The site on this bacterial Rieske (2Fe-2S) domain-containing protein posed a problem of mixed chemistry. Small nonpolar patches of valine, proline and leucine lay among glutamates and exposed backbone groups, so a binder had to cover greasy surface while offering partners to the polar atoms it took out of water.

Target sequence: MPEFVKVMKTYDILPGEIKSFDVEGEVIAICHINGNFYAIKDECSHMAYPLSDGSLDGEIITCAWHGAKFNVKTGDVLSMPAVVPIETYQLKIEGENVYVLIEL

The starting design was a helical minibinder of 80 residues: SAEEIARQQRKVAPLLERLLEVVEQRGMSNKAKWTRWMISATRNNNPAFPRIPEIARSSLRVVRDPEAWAIYDEVAAVMA

Structure prediction before any mutation:
Amino acid sequence: MPEFVKVMKTYDILPGEIKSFDVEGEVIAICHINGNFYAIKDECSHMAYPLSDGSLDGEIITCAWHGAKFNVKTGDVLSMPAVVPIETYQLKIEGENVYVLIEL
Amino acid sequence: SAEEIARQQRKVAPLLERLLEVVEQRGMSNKAKWTRWMISATRNNNPAFPRIPEIARSSLRVVRDPEAWAIYDEVAAVMA
């Protein structure tokens, strides 16, 4: 059943940073962009490489392995070689706590 | 062949619609968004269609709902 799971504090990830979390078996990358947070599956849709090892430029994450680019807000593919978007997850922020919606 | 792919798409699309109903009934908004993309990919002949069984399995990996997995098994069987 869907459940919001606390994964971190807002100050655990600085702007421009990406961190990976294993949340109930889902491996999720959380991105901090100018005070906003976004959660994506930590797996590039091209070759399953962890996106958290990539680079973040604004809302664009670039996979470190083959340079595939995705929009972290929407999951949309922005460049070759990827053709499948990345899965996104709802976040909830209450005070300094960041929660991710996990759907078991 | 193109005819075989179209046949698969005709069988898979209603299964994914059923999966969407299941995940929506469970309040699984993340999985619902993803399932809608898979339905669109199937109905619009997206080049990623042959990867639907892989994509669905990856998305459902942590899901414990047996009805969702039963629908996945039917999708996988159609595309085997």

Nothing was measured experimentally, and all the structures and effects on binding described here were predicted by computation.

In the starting complex, binder S29, N30 and K31, at the beginning of helix 2, made backbone hydrogen bonds to target E103. Further along, binder W34 and W37 lay against the target loop around V84 and P85. Helix 3 supplied hydrogen bonds to target K41 and E87, and the loop after it covered target L104. Each mutant was made from the best design so far and compared with it, and all replacements were in the binder.

The first mutant changed M to E at position 28 and V to I at position 62, and the model found it far less likely to bind. Binder M28 had rested on target P2 and E103, and binder V62 on target G25, E26 and L104. No reliable complex emerged. A glutamate beside target E103 could have been repelled, although the bulkier isoleucine may also have contributed.

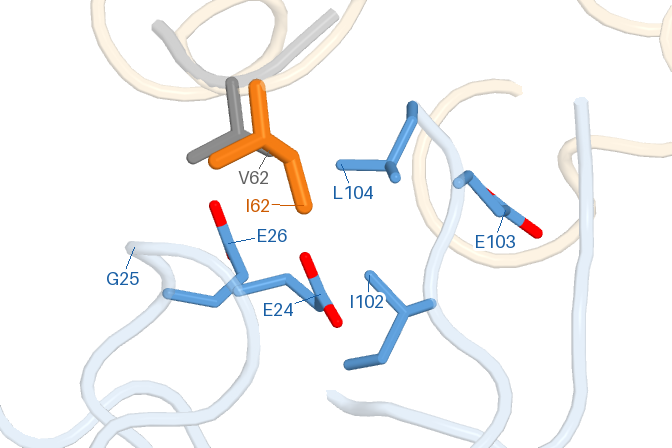
V to I at position 62 is overlaid on the earlier pose near target E24, G25, E26 and L104, with the old side chain gray, the new one orange and target residues blue. Only one of the repeated predictions is pictured each time, with dashes for its possible hydrogen bonds; a bond that most other predictions lack is treated as absent in the text.

Replacing A with F at position 48 and R with Q at position 64 made binding far less likely in the model. Both were loop positions: the alanine had grazed target V84, and the arginine had lain against target L104. The mutant could not be placed with confidence, leaving it unclear whether the added ring or the shorter, neutral glutamine was responsible.

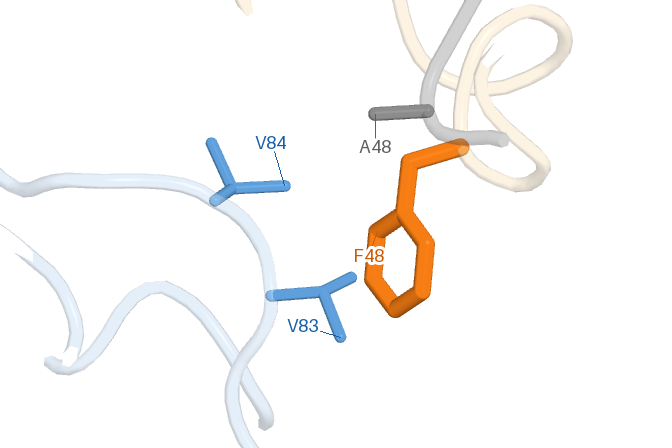
A to F at position 48 is shown beside target V83 and V84.

With R to V at position 26 and W to Y at position 34, the predicted chance of binding fell sharply. Binder R26 had only brushed target P2, whereas binder W34 had spanned target V84 through E87. A smaller ring might have covered less of that loop, but without a trustworthy structure the loss could not be assigned to either replacement.

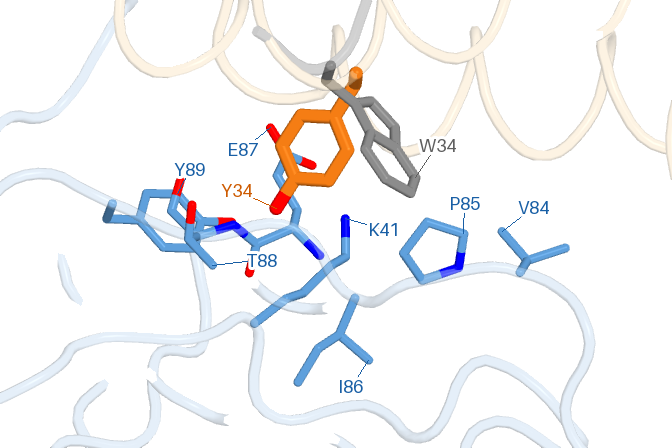
W to Y at position 34 is superimposed on the earlier pose, with target K41 and V84 through Y89.

A mutant combining R to H at position 51, V to T at position 62 and R to E at position 64 was much less likely to bind, by the model. Binder R51 had hydrogen bonded to the backbone of target S45, and the other two residues had shared target L104. The new arrangement was uncertain. Plausibly, a more polar, more negative loop was a poor match for a leucine with glutamates nearby.

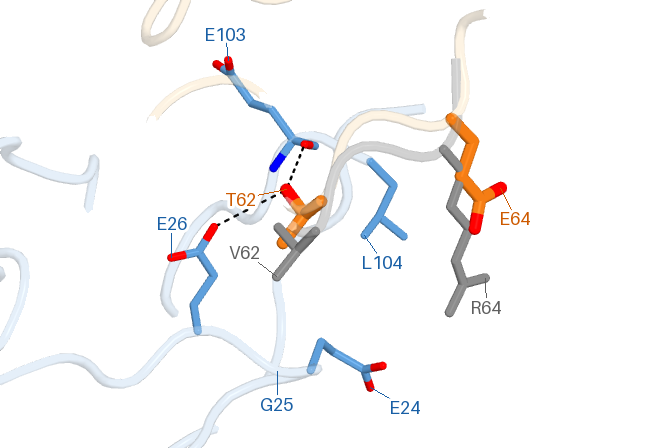
V to T at position 62 and R to E at position 64 appear with target E24, G25, E26, E103 and L104.

Next came R to E at position 26 and I to L at position 55, which the model judged far less likely to bind. Binder I55 had sat against target V84, and leucine, branching at a different carbon, might have fitted it differently. The charge reversal near target P2 also made the binder less positive toward an acidic site. No dependable pose was available to check either idea.

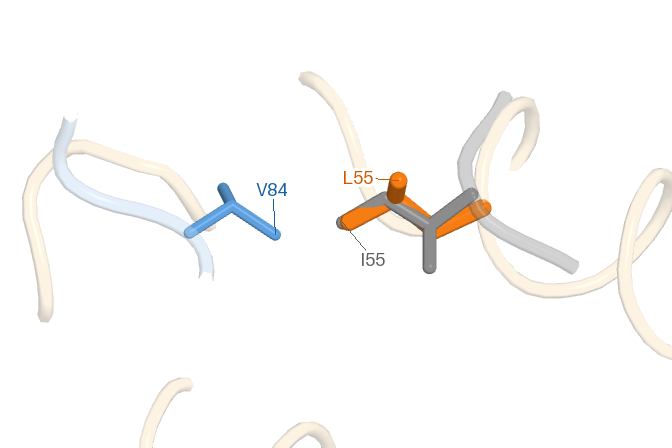
I to L at position 55 is shown next to target V84.

Changing S to E at position 29 and A to R at position 48 greatly lowered the modelled likelihood of binding. The serine had hydrogen bonded to target Q90 while its backbone held target E103, and the alanine had scarcely met target V84. The binder's placement became unreliable, perhaps because a new carboxylate stood so near target E103.

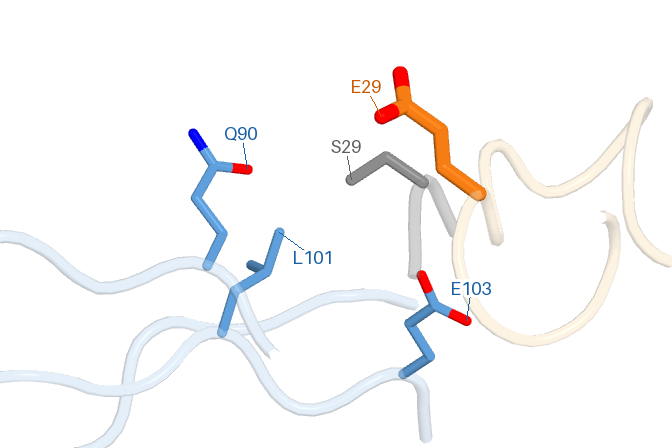
S to E at position 29 is drawn with target Q90, L101 and E103.

The mutant carrying M to Y at position 28 and N to K at position 30 was far less likely to bind in the prediction. Binder N30 had hydrogen bonded to the backbone of target Q90 and L101. An amide can both donate and accept such bonds, whereas the longer lysine only donates. That offered one explanation, but the complex was unresolved, and the tyrosine's effect near target P2 was unknown.

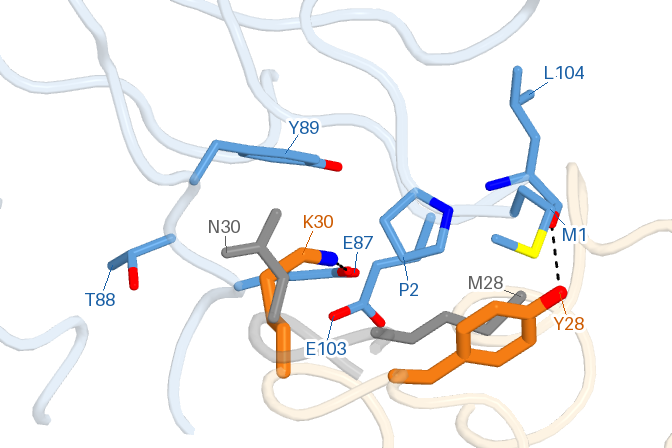
N to K at position 30 and M to Y at position 28 appear among target M1, P2, T88, Y89 and E103.

After R to A at position 26 and G to A at position 27, the model rated binding less likely. Both positions stayed at the fringe, near target P2. However, binder S29 and N30 lost their hydrogen bonds to target Q90, and N30 came away from target Y89. Glycine permits backbone angles that alanine resists, so a change in the loop may have shifted the start of helix 2.

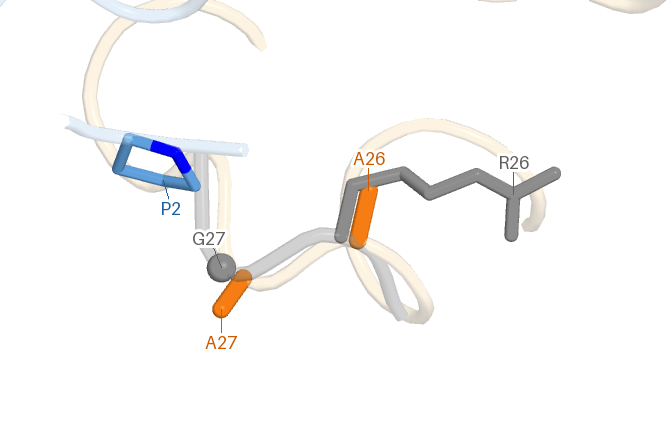
G to A at position 27 and R to A at position 26 are shown near target P2.

The replacements M to F at position 28 and W to M at position 34 made the design far more likely to bind, by the model. The phenylalanine kept the contacts with target P2 and E103 and added target M1 and L104, bridging the two ends of the target chain. The methionine covered less than tryptophan had, retaining target P85 and E87. Elsewhere, binder S58 gained a hydrogen bond to target E43, and binder R64 a salt bridge to target E24. Binder N30 traded target Y89 and Q90 for the backbone of T88, and binder S29 also released Q90. The ring's wider reach seemed a reasonable source of the gain, though neither replacement was tested alone. Both were carried forward.

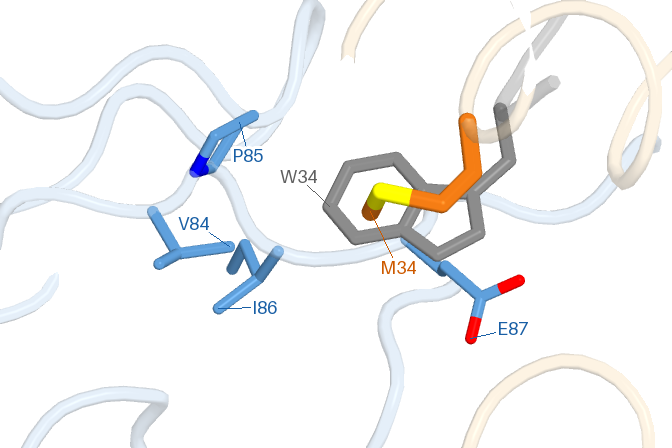
W to M at position 34 is shown against target V84, P85, I86 and E87.

On that new background, F to M at position 28, S to N at position 58 and V to Y at position 62 left predicted binding much less likely. The methionine reached only target E103, and the asparagine held target K41 but not E43. The tyrosine bonded to the backbone of target G25 while giving up L104, which binder V63 now covered. The salt bridge to target E24 also went. Apparently the new contacts did not repay these losses.

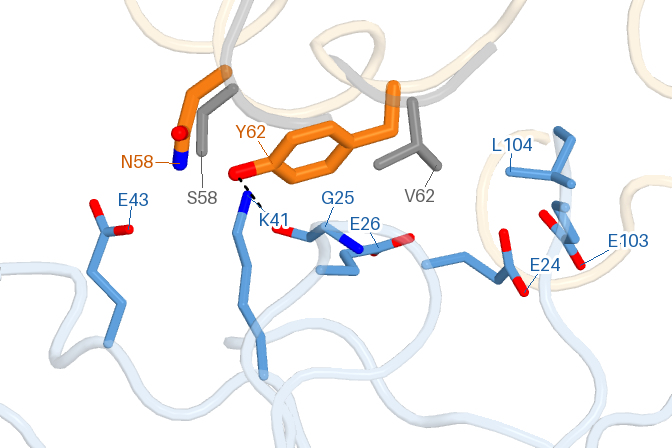
V to Y at position 62 and S to N at position 58 appear with target G25, E26, K41, E43 and L104.

A mutant with M to Y at position 34, S to Q at position 58 and V to L at position 63 was less likely to bind, according to the model. The tyrosine added a hydrogen bond to the backbone of target P85, the leucine settled on target E103 and L104, and the bonds to target Q90 returned. Against that, the glutamine lost the serine's side-chain bonds to target K41 and E43, and links to target T88 and E24 disappeared. Glutamine may have been too long for the space that serine occupied.

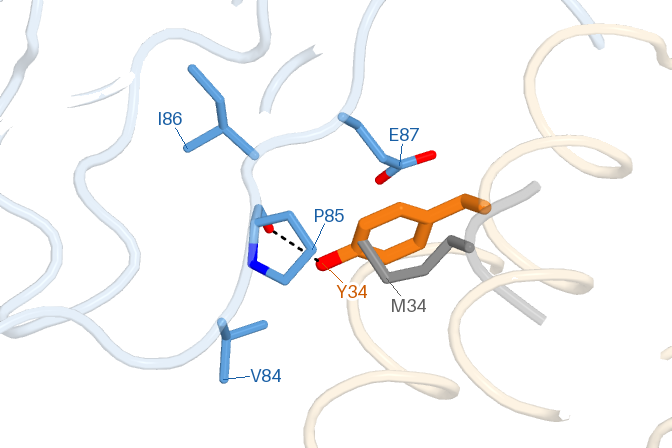
M to Y at position 34 is drawn beside target V84 through E87.

Together, S to Y at position 29, K to Q at position 33 and S to H at position 58 sharply reduced the computed chance of binding. The first two positions kept their hydrogen bonds, to target E103 and T74 respectively. The histidine hardly reached target K41 and made none of the serine's bonds, which suggested position 58 as the main cost.

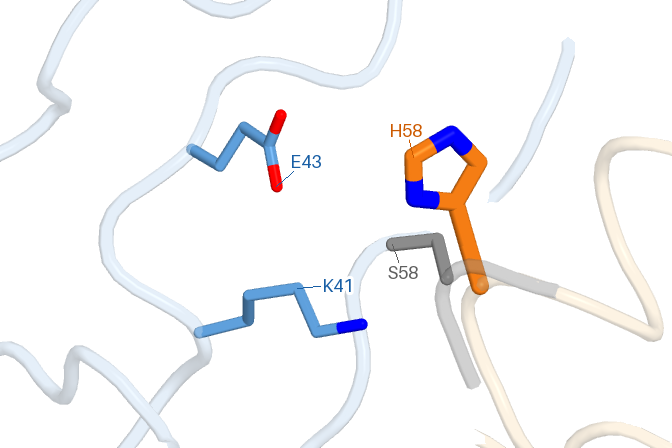
S to H at position 58 is shown with target K41 and E43.

When N to L at position 30, K to F at position 33 and S to D at position 58 were combined, the model found binding far less likely. Hydrogen bonds to the backbone of target T88 and T74 gave way to nonpolar contact, with leucine on target E87 through Y89 and phenylalanine on target P85. The aspartate lost target K41 and put a negative charge near target E43, and the salt bridge to target E24 broke. Lost polar pairing and repulsion probably both mattered.

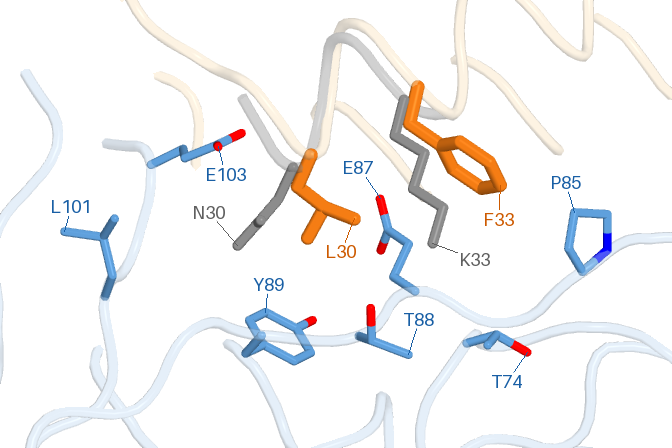
N to L at position 30 and K to F at position 33 appear with target T74, P85, E87, T88 and Y89.

The pair G to A at position 27 and F to L at position 28 gave a mutant much less likely to bind in the model. Leucine kept target P2 and E103 but fell short of M1 and L104. Binder S29, N30 and K31 all lost their backbone hydrogen bonds to target E103, which formed a salt bridge with binder R26 instead. This suggested that the loop helped present the end of helix 2 to that glutamate.

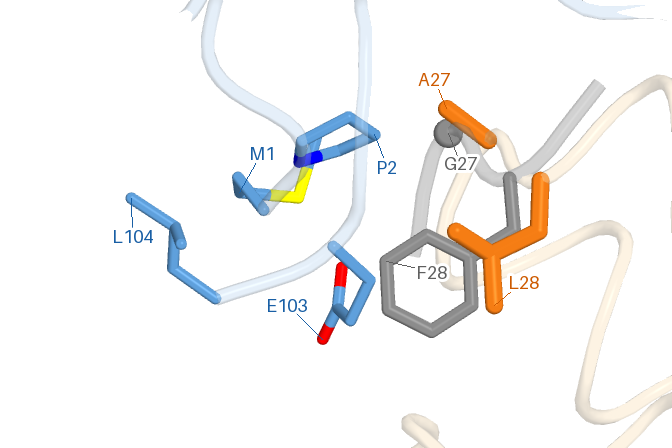
F to L at position 28 and G to A at position 27 are drawn with target M1, P2, E103 and L104.

With M to Y at position 34, N to H at position 46 and R to D at position 51, binding became more likely, by the model. The tyrosine stayed on target P85 and E87 and added a hydrogen bond to the P85 backbone. Where asparagine had only skimmed target V83, histidine lay against it and bonded to its backbone. The aspartate gave up the arginine's bond to target S45 and found no steady partner. Contacts with target Y89 and Q90 returned, while those with target E24, E43 and the T88 backbone were lost. Rings bearing polar groups seemed suited to a loop offering both nonpolar side chains and free backbone. Tyrosine had also appeared in two poorer mutants, however, so the gain could be credited only to the combination. All three replacements were kept.

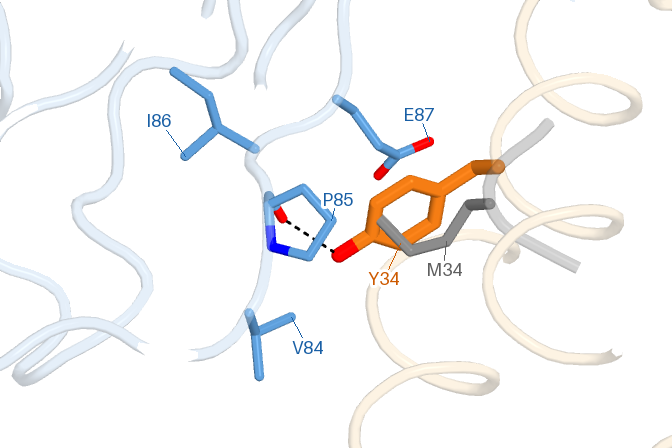
M to Y at position 34 is shown alongside target V84, P85, I86 and E87.

Introducing R to W at position 26, G to Y at position 27 and S to N at position 59 made the modelled design far less likely to bind. The first two positions had been marginal contacts of target P2, and the serine had hydrogen bonded to target E87. No convincing complex formed. Large rings may have distorted the turn into helix 2, or the longer asparagine may have fitted poorly.

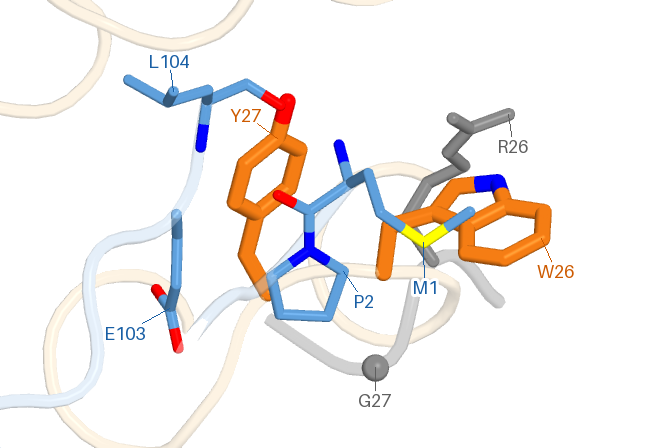
G to Y at position 27 and R to W at position 26 are overlaid on the earlier pose beside target M1, P2, E103 and L104.

For F to I at position 28, N to Q at position 30 and W to F at position 37, the predicted likelihood of binding dropped steeply. The old residues had engaged the target's chain ends, its backbone at Q90 and L101, and its V84 and P85, respectively. Each replacement kept the general chemistry but altered shape or reach, so geometry probably mattered, although the pose was too uncertain to show where.

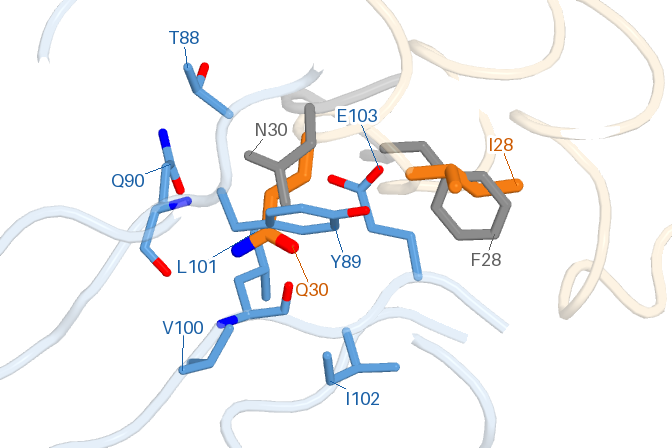
N to Q at position 30 and F to I at position 28 are superimposed on the earlier pose near target Y89, Q90, L101 and E103.

A mutant with S to Y at position 29 and Y to K at position 34 came out of the model far less likely to bind. It removed the small hydroxyl side chain that had bonded to target Q90 and the ring that had covered target P85 and E87. Lysine might have paired with that glutamate, but there was no credible structure in which to see it.

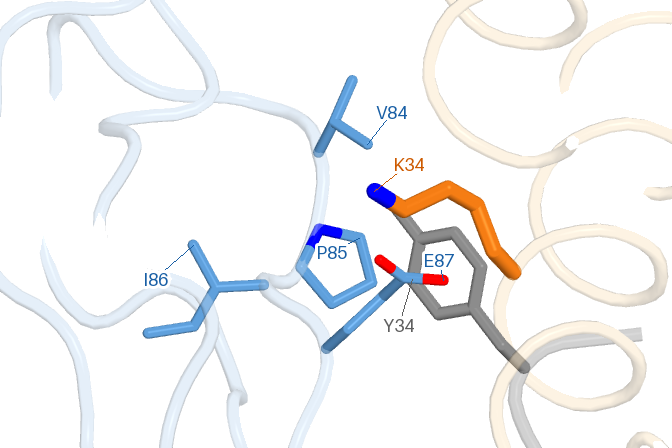
Y to K at position 34 is shown with target V84 through E87.

The best design overall carried M to F at position 28, W to Y at position 34, N to H at position 46 and R to D at position 51. By the model, it was far more likely to bind than the start, and its interface was predicted with confidence.

Final sequence: SAEEIARQQRKVAPLLERLLEVVEQRGFSNKAKYTRWMISATRNNHPAFPDIPEIARSSLRVVRDPEAWAIYDEVAAVMA

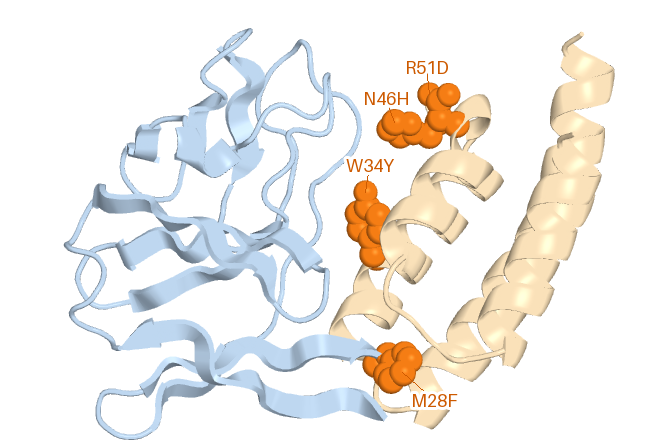
The whole final complex is shown with the target pale blue, the binder pale orange and the side chains that differ from the start as orange spheres.

The predictions favored a binder that offered the backbone of positions 29 to 31 to target E103, with glycine at 27 and a phenylalanine at 28 spanning the target's chain ends. They favored short polar side chains at binder S29 and N30 for target Q90 and L101, and at binder S58 and S59 for target K41 and E87. Binder K31, which was never varied, paired with target E26 and E87, while binder K33 bonded to target T74 and T88. Over the target loop from V83 to E87, the preferred design placed the hydrogen bonding rings of Y34 and H46 beside the nonpolar bulk of W37 and I55, and its V62 and R64 covered target L104. Because replacements always came in groups, the warnings remained inferences: the predictions disfavored new acidic residues near target E103, E43 or E26, anything larger than glycine at 27 or serine at 29 and 58, and longer or nonpolar substitutes for the asparagine at 30.